Mutations in a minibinder against bacterial arsenite methyltransferase

The target was a bacterial arsenite methyltransferase, an enzyme that methylates arsenic, and the sequence used may cover only one domain of it. The site comprised a target strand, the helices near it and a following loop. All structures and outcomes here reflect a computed view of the interface, and none was measured in a lab.

Target sequence: MGIKENSENEKIRKSVDEFYRKISKDECRTEVSPEEVSESLGYSREMMAQLPKGVDLGLSCGNPLENFELGNGETLIDLGCGTGKDLFLTRIKYPDSGTLYGLDRLDEMILKAEKTRDMKKFKNIEFRQGTLTSMPFEPESMDKAISNCVINLEPEKQDVYNELYRILKKGGKFYISDIMLKKELPEEWKKSEKMHNT

Starting minibinder, 76 residues: MSDDYVRGYIVVRVKDDEPLKAVFEGADESLSVEQEDGRIVISLETPEGKSEKIIDPDEDDDDVLKEIISLLLDLI

The two are predicted to dock like this:
Amino acid sequence: MGIKENSENEKIRKSVDEFYRKISKDECRTEVSPEEVSESLGYSREMMAQLPKGVDLGLSCGNPLENFELGNGETLIDLGCGTGKDLFLTRIKYPDSGTLYGLDRLDEMILKAEKTRDMKKFKNIEFRQGTLTSMPFEPESMDKAISNCVINLEPEKQDVYNELYRILKKGGKFYISDIMLKKELPEEWKKSEKMHNT
Amino acid sequence: MSDDYVRGYIVVRVKDDEPLKAVFEGADESLSVEQEDGRIVISLETPEGKSEKIIDPDEDDDDVLKEIISLLLDLI
């Protein structure tokens, strides 16, 4: 049972990796331009103009910068950072934060993100190749974590949560921007409770 | 994008008492989970109606919060 499920999960991961590798190489495109997607999610045109061409792949589920603040010296990791879009925007908004970390399972994404960082001279941003289920970071090393349309792609969500819990400091927060299936809502949450006085 | 999905966000403080917050909003549907004064309030609105469920765990009952976070992650 568990061995078969792990084999199915690795097949899913491989299929997802092949799809995103093609997108990183401009071999597969969505029907709506990345700029149109980003504007619909609340990324302003002024914000996006600060990024070089090709950094926005149009794969966001939301604008996580609307949901967090980052204090001076605070560290943040982007889980599934892709080519670095949200990290570069975060550095522009918070020039005095601590180190920003990008994690992506695809080395091609990491290489493109590093190239952009170096070309635009973004400071104090580090990228690492790795998985969401075995993150290459020390325990309690991060103040905050974000993810943007990545967790829905990982079949082992409990393992992702365990790794987030491990790498976040006490009092650390994570901010997930993602999609939810309407049909998966628990039936007990659909039932009204009329006991507000109790 | 399918009509079977809504976009949203989840904010969780790990290893501390700060409130859980999750918000998913679509055209006709919304789900929110918020922690207020130690109570967890789950609000759901669909075309079929509104519901509200209140969970009042014991102070320091991390198992209830972890279960809710796990359920939210499974919805993604």

In the starting design, the binder's first strand paired through backbone hydrogen bonds with the target stretch from G171 to K182. The binder's helix lay against target Q158, Y161 and W189, and its other strands reached target M180 and W189. Each candidate was compared with the reference, meaning the best design up to that point, initially the starting one.

Candidate 1 was G8M/D56P. G8, in the first strand, made a backbone hydrogen bond with target D178, while loop residue D56 had no lasting contact. For this binder, the pair was predicted to hinder binding, and it was dropped. The complex could not be modelled reliably. A side chain added at the glycine may have crowded the paired strands.

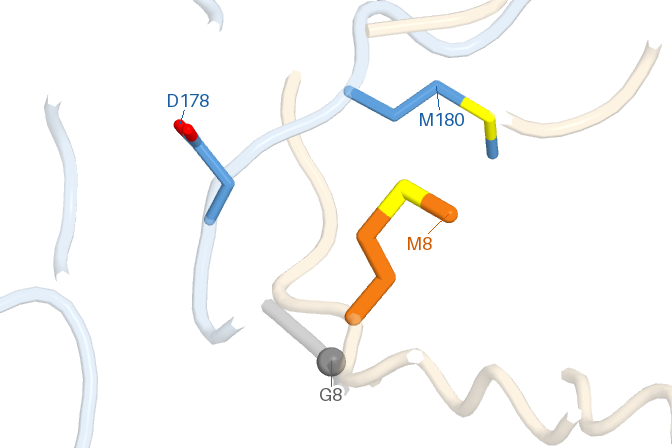
G8M beside target D178 and M180, with the old side chain in gray, the new one in orange and target residues in blue. These views use one predicted model apiece and draw its polar contacts as dashes; the text goes by what most predictions agree on, which may be fewer bonds.

Candidate 2 carried R7N/I76F. R7 in the first strand rested against target L41 and C61, and the terminal I76 against target N152, K157 and D178. With this variant, binding was expected to decrease sharply relative to the reference. No dependable binding geometry emerged. One possibility is that a rigid phenyl ring did not fit where the isoleucine sat.

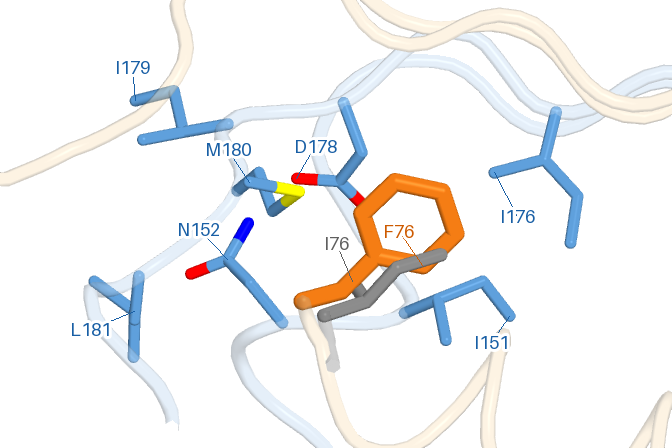
I76F among target residues including I151, N152, I176 and D178.

Candidate 3 made two strand mutations, Y5F/I42V. Y5 touched target I179 and L181, and I42 touched target W189. Under these mutations, predicted affinity moved downward. The binder's placement was uncertain, so contacts could not show whether the lost hydroxyl or the shorter aliphatic side chain mattered.

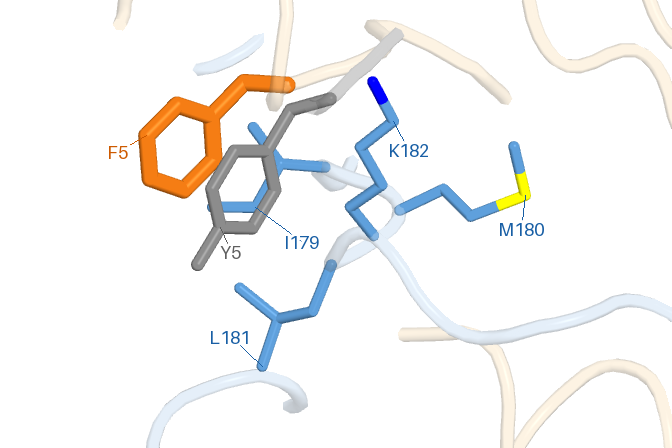
Y5F next to target I179, M180, L181 and K182.

Candidate 4 was F24W/K53F. F24 in the second strand lay on target M180, and K53 in the fifth only grazed target E188, W189 and E193. Against the target, this form was predicted to perform far worse than the reference, and it had no well-defined pose. The added aromatic bulk may have been hard to accommodate at either position.

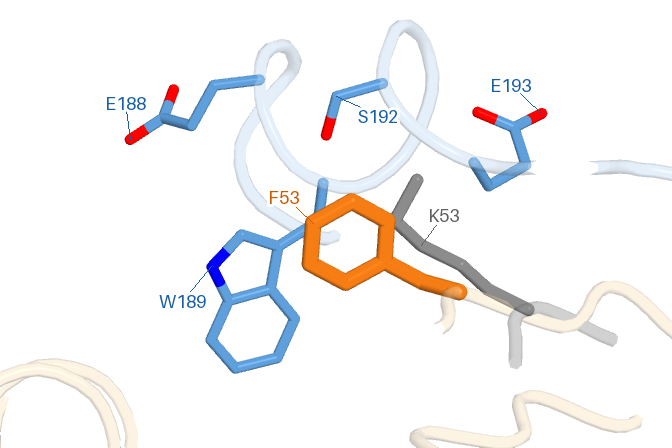
K53F near target E188, W189, S192 and E193.

Candidate 5 combined Y5W/K15I. Y5 leaned on target I179 and L181. Loop residue K15 formed a salt bridge with target E140, hydrogen-bonded to the backbone of target Y165 and L168, and touched target Y165 and K170. The pair was predicted to hinder binding severely, leaving the starting design as the reference. No reliable complex was obtained. Isoleucine cannot supply lysine's charge or side-chain hydrogen bonds, a plausible cost, although the larger ring at position 5 may have contributed.

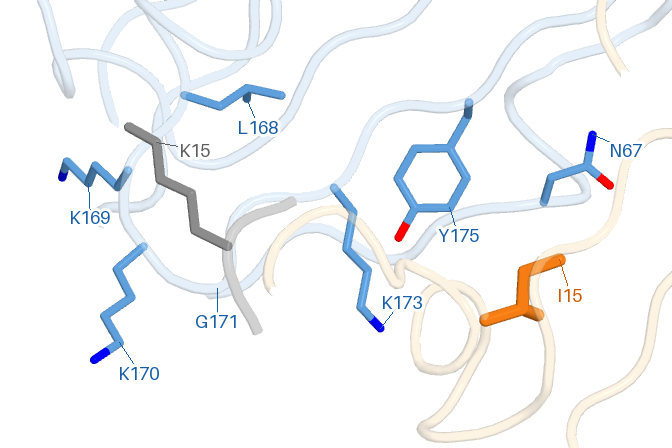
K15I laid onto the earlier design's pose, near target L168, K169, K170 and G171.

Candidate 6 was V11I/G26D. V11 in the first strand touched target Y175, and loop residue G26 had no regular partner. Binding was expected to increase with this variant, which became the reference. I11 stayed on target Y175, D26 formed a salt bridge with target K182, and binder I76 gained a backbone hydrogen bond to target K157. The new charge pair and fuller coverage of the tyrosine ring could both have helped.

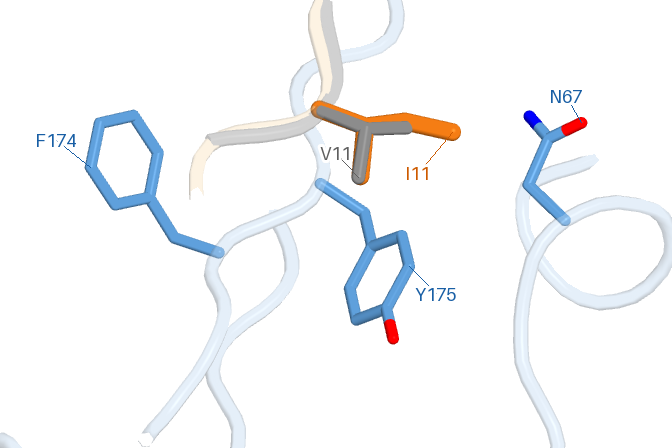
V11I with target N67, F174 and Y175.

Candidate 7 introduced D4E/L31Y. Loop residue D4 shared a backbone hydrogen bond with target K182, and L31 in the third strand sat against target M180 and W189. Under this pair, computed affinity moved steeply downward, and the binder could not be placed with confidence. Tyrosine may have been too large or too polar for the hydrophobic patch that leucine covered.

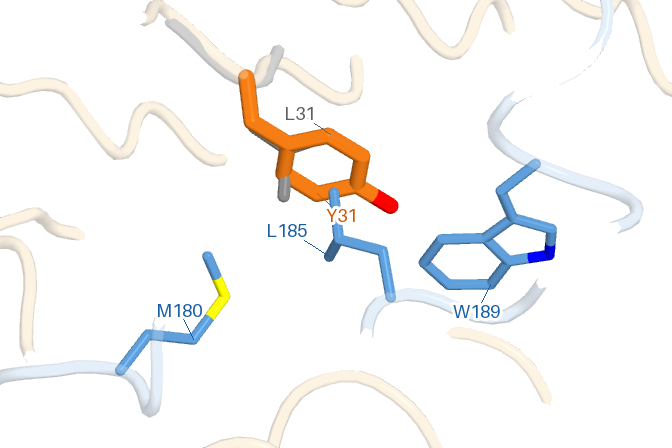
L31Y beside target M180, L185 and W189.

Candidate 8 was E29R/L75I. Loop residue E29 lay against target K182. L75 in the helix contacted target M180, E184 and L185 and made a backbone hydrogen bond with target L181. This form was modelled as performing much worse than the reference, with no trustworthy pose. Arginine may have repelled target K182, and a beta-branched isoleucine may have suited the helix less well than leucine.

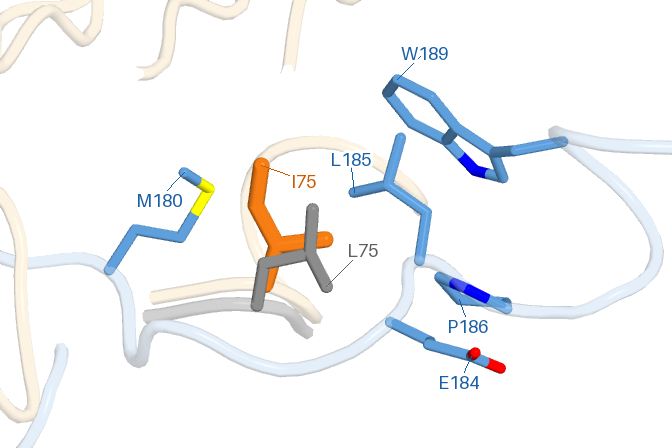
L75I with target M180, E184, L185, P186 and W189.

Candidate 9 carried E18G/K53Q. Loop residue E18 made no persistent contact, while K53, in the current reference, formed a salt bridge with target E193. For this binder, the pair was predicted to help binding, and both mutations were carried forward. G18 still had no steady partner, and Q53 rested against target E193 and M195. Neutral packing may have served as well as the salt bridge, or glycine may have eased the loop's conformation.

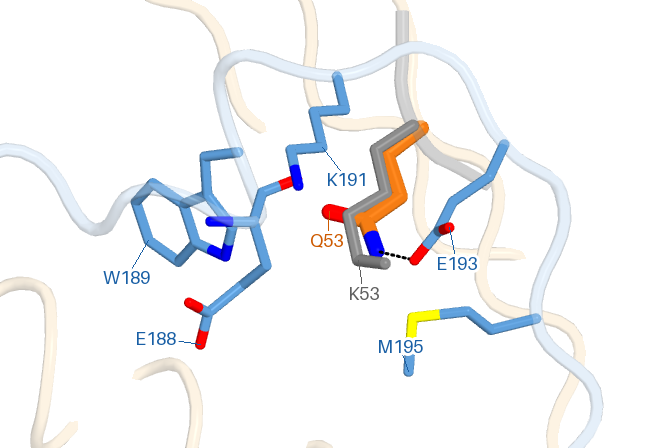
K53Q near target E188, W189, K191, E193 and M195.

Candidate 10 was G8M/L31V. G8 paired with the backbone of target D178, and L31 touched target M180 and W189. With this variant, binding was expected to fall far below that of the reference. M8 kept the hydrogen bond and pressed against target D178, I179 and M180, while V31 retained only target W189. Binder V6 also lost target M180, which binder Y5 picked up. Packing around that methionine seemed to have been rearranged unfavorably, despite the added contacts.

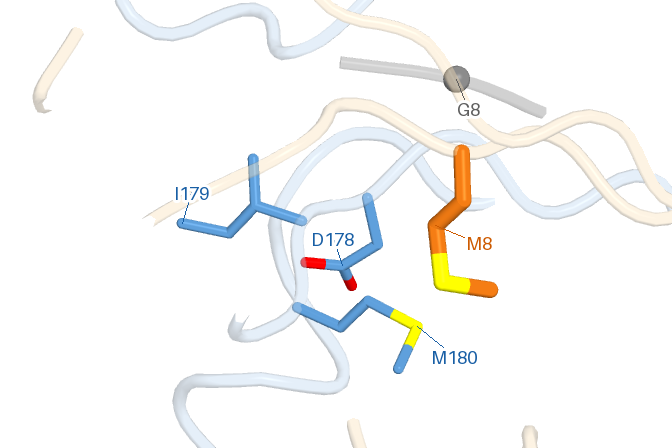
G8M with target D178, I179 and M180.

Candidate 11 combined R13T/D56P. R13 in the first strand lay against target G171 and K173, and D56 only brushed target K194 through N197. Under these mutations, predicted affinity moved upward, and the candidate became the reference. T13 kept both neighbors, and P56 had no stable contact. Binder I10 gained target I176 and binder I76 gained target I151, while binder I11 lost target N67. Threonine suits strands and removed a positive charge beside target K173, a likely benefit, though proline may also have steadied its loop.

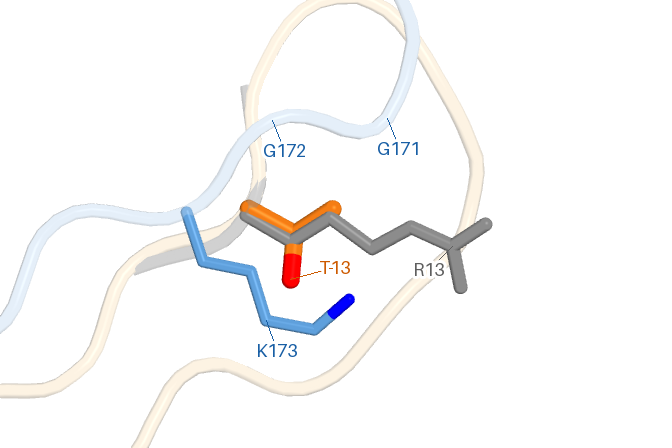
R13T alongside target G171, G172 and K173.

Candidate 12 was I10L/S70V. I10 in the first strand met target I176 through both backbone pairing and packing, and S70 in the helix hydrogen-bonded to target Q158. This form was predicted to perform better than the reference and replaced it. L10 preserved both interactions, and V70 nestled against target Q158 and Y161. Binder K66 now reached target Y161, and binder D74 reached target K157. Broader packing along the helix may have outweighed the lost hydrogen bond, but the two mutations were not tested apart.

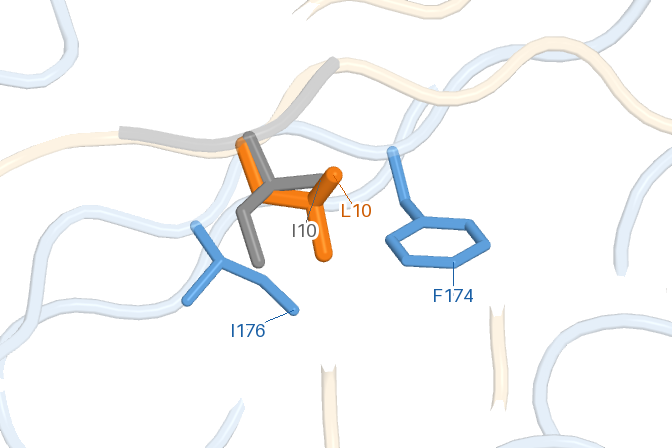
I10L next to target F174 and I176.

Candidate 13 introduced R7N/E29D. R7 touched target L41 and C61, and E29 touched target K182. The pair was predicted to be roughly binding-neutral, so the reference stayed. N7 hydrogen-bonded to the backbone of target C61, and D29 added a salt bridge with target K182, while binder L75 lost target W189. The polar gains may have offset the lost packing. Since N7 was tolerated here, I76F became the likelier cause of the drop in candidate 2.

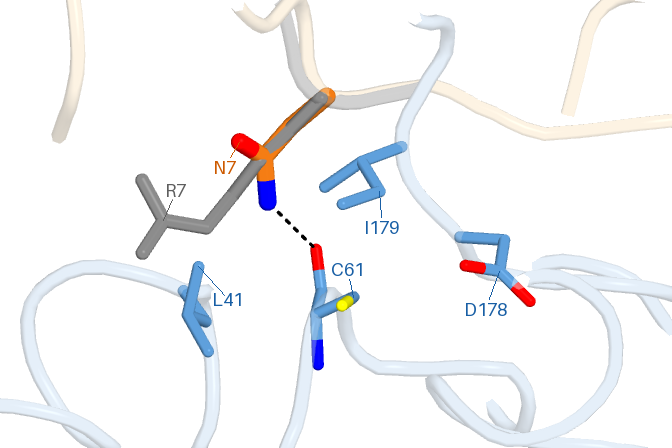
R7N with target L41, C61, D178 and I179.

Candidate 14 was D16K/L73M. Loop residue D16 rested on target K170, and L73 in the helix on target K157 and Y161. Binding was expected to decrease greatly relative to the reference. K16 formed a salt bridge with target E140, and M73 contacted target V160 and Y161. Farther away, binder R7 lost target C61, binder F24 lost target I179, and binder D26 lost its salt bridge to target K182. These distant losses suggested that the whole binder had shifted.

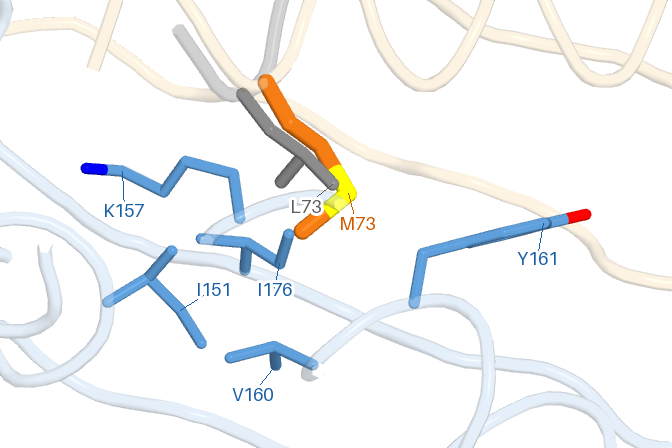
L73M among target I151, K157, V160, Y161 and I176.

Candidate 15 paired D16K/L31V. D16 touched target K170, and L31 spanned target M180 and W189. Under this pair, modelled affinity moved far downward. K16 lay on target G171, and V31 on target L185 and W189. Binder I68 and I76 gained contacts, but binder F24 lost target I179, and binder D26 and E29 both let go of target K182. Valine was probably too short to reach target M180, and lysine may have been unwelcome near target K170.

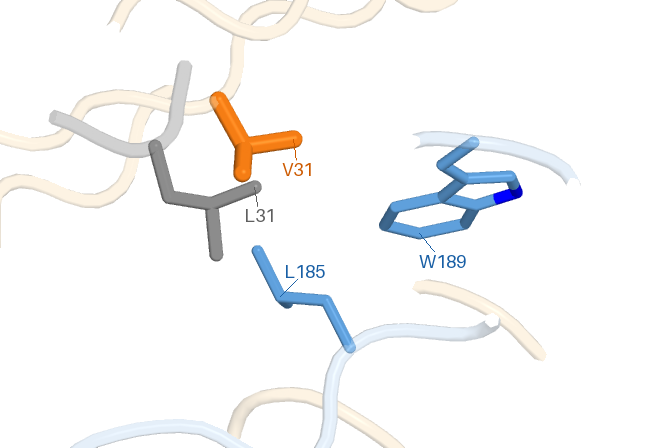
L31V beside target L185 and W189, with the old binder laid onto the new pose.

Candidate 16 was G8M/S51T. G8 paired with target D178, and S51 in the fifth strand hydrogen-bonded to the backbone of target W189. Against the target, this form was predicted to perform worse than the reference. M8 kept its backbone bond, whereas T51 gave up the serine's hydrogen bond and touched target M195. Binder F24 traded target I179 for L185, and binder R7 and E29 lost target C61 and K182, respectively. Either the missing bond or bulk at position 8 could have altered the fit.

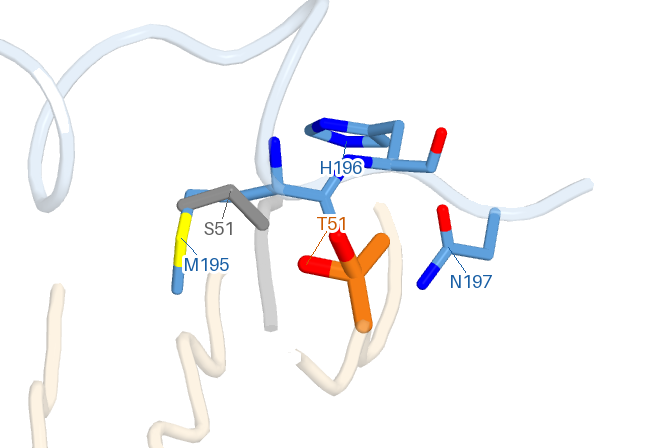
S51T near target M195, H196 and N197, with the old binder laid onto the new pose.

Candidate 17 carried V14I/D16K. V14, at the end of the first strand, sat among target Y165, L168, G172 and F174 and made backbone hydrogen bonds with target G171 and G172. D16 touched target K170. With this variant, binding was expected to decrease steeply, and the reference was retained. I14 contacted target Y161 and F174 but lacked the backbone bonds, and binder V12 and T13 lost packing contacts. K16 touched target Y165 and K170 and took over the salt bridge to target E140 from binder K15. The larger side chain, the competing lysine or both may have loosened this end of the strand.

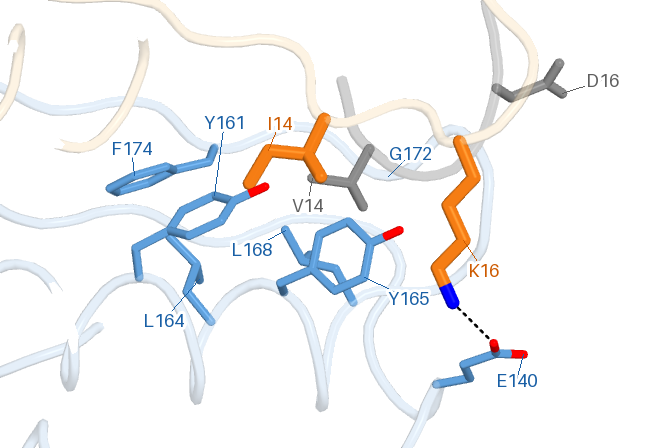
V14I/D16K with target residues including E140, Y161, Y165, L168 and F174.

The best design overall was candidate 12, which carried I10L/V11I/R13T/E18G/G26D/K53Q/D56P/S70V and was predicted to bind far better than the starting design, with a confidently modelled interface.

Final sequence: MSDDYVRGYLIVTVKDDGPLKAVFEDADESLSVEQEDGRIVISLETPEGKSEQIIPPDEDDDDVLKEIIVLLLDLI

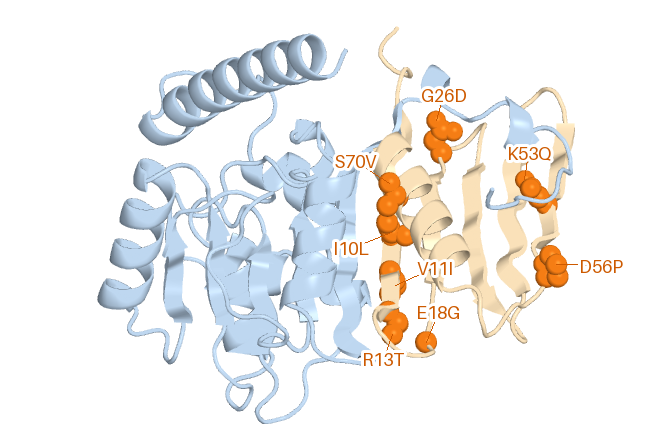
The whole final complex, with the target in pale blue, the binder in pale orange and side chains that differ from the start as orange spheres.

Taken together, the predictions favored a binder whose residues 4 to 14 paired backbone to backbone with the target strand, with glycine at 8, aliphatic side chains at 10 and 11, neutral threonine at 13 and compact valine at 14. They favored complementary charges at both ends, binder K15 for target E140 and binder D26 for target K182. Hydrophobic binder residues F24, L31, I42, L72 and L75 covered the patch at target M180 and W189. Aliphatic binder residues I69, V70 and L73 met target Y161, and binder I76 sat by target I151 and N152.

The predictions disfavored every candidate with methionine at 8, lysine at 16, or valine or tyrosine at 31. Single candidates also argued against replacing binder K15, enlarging binder V14, F24 or I76, or placing arginine near target K182, and neither replacement of binder Y5 fared well. Because mutations always came in pairs, each of these preferences remained an inference.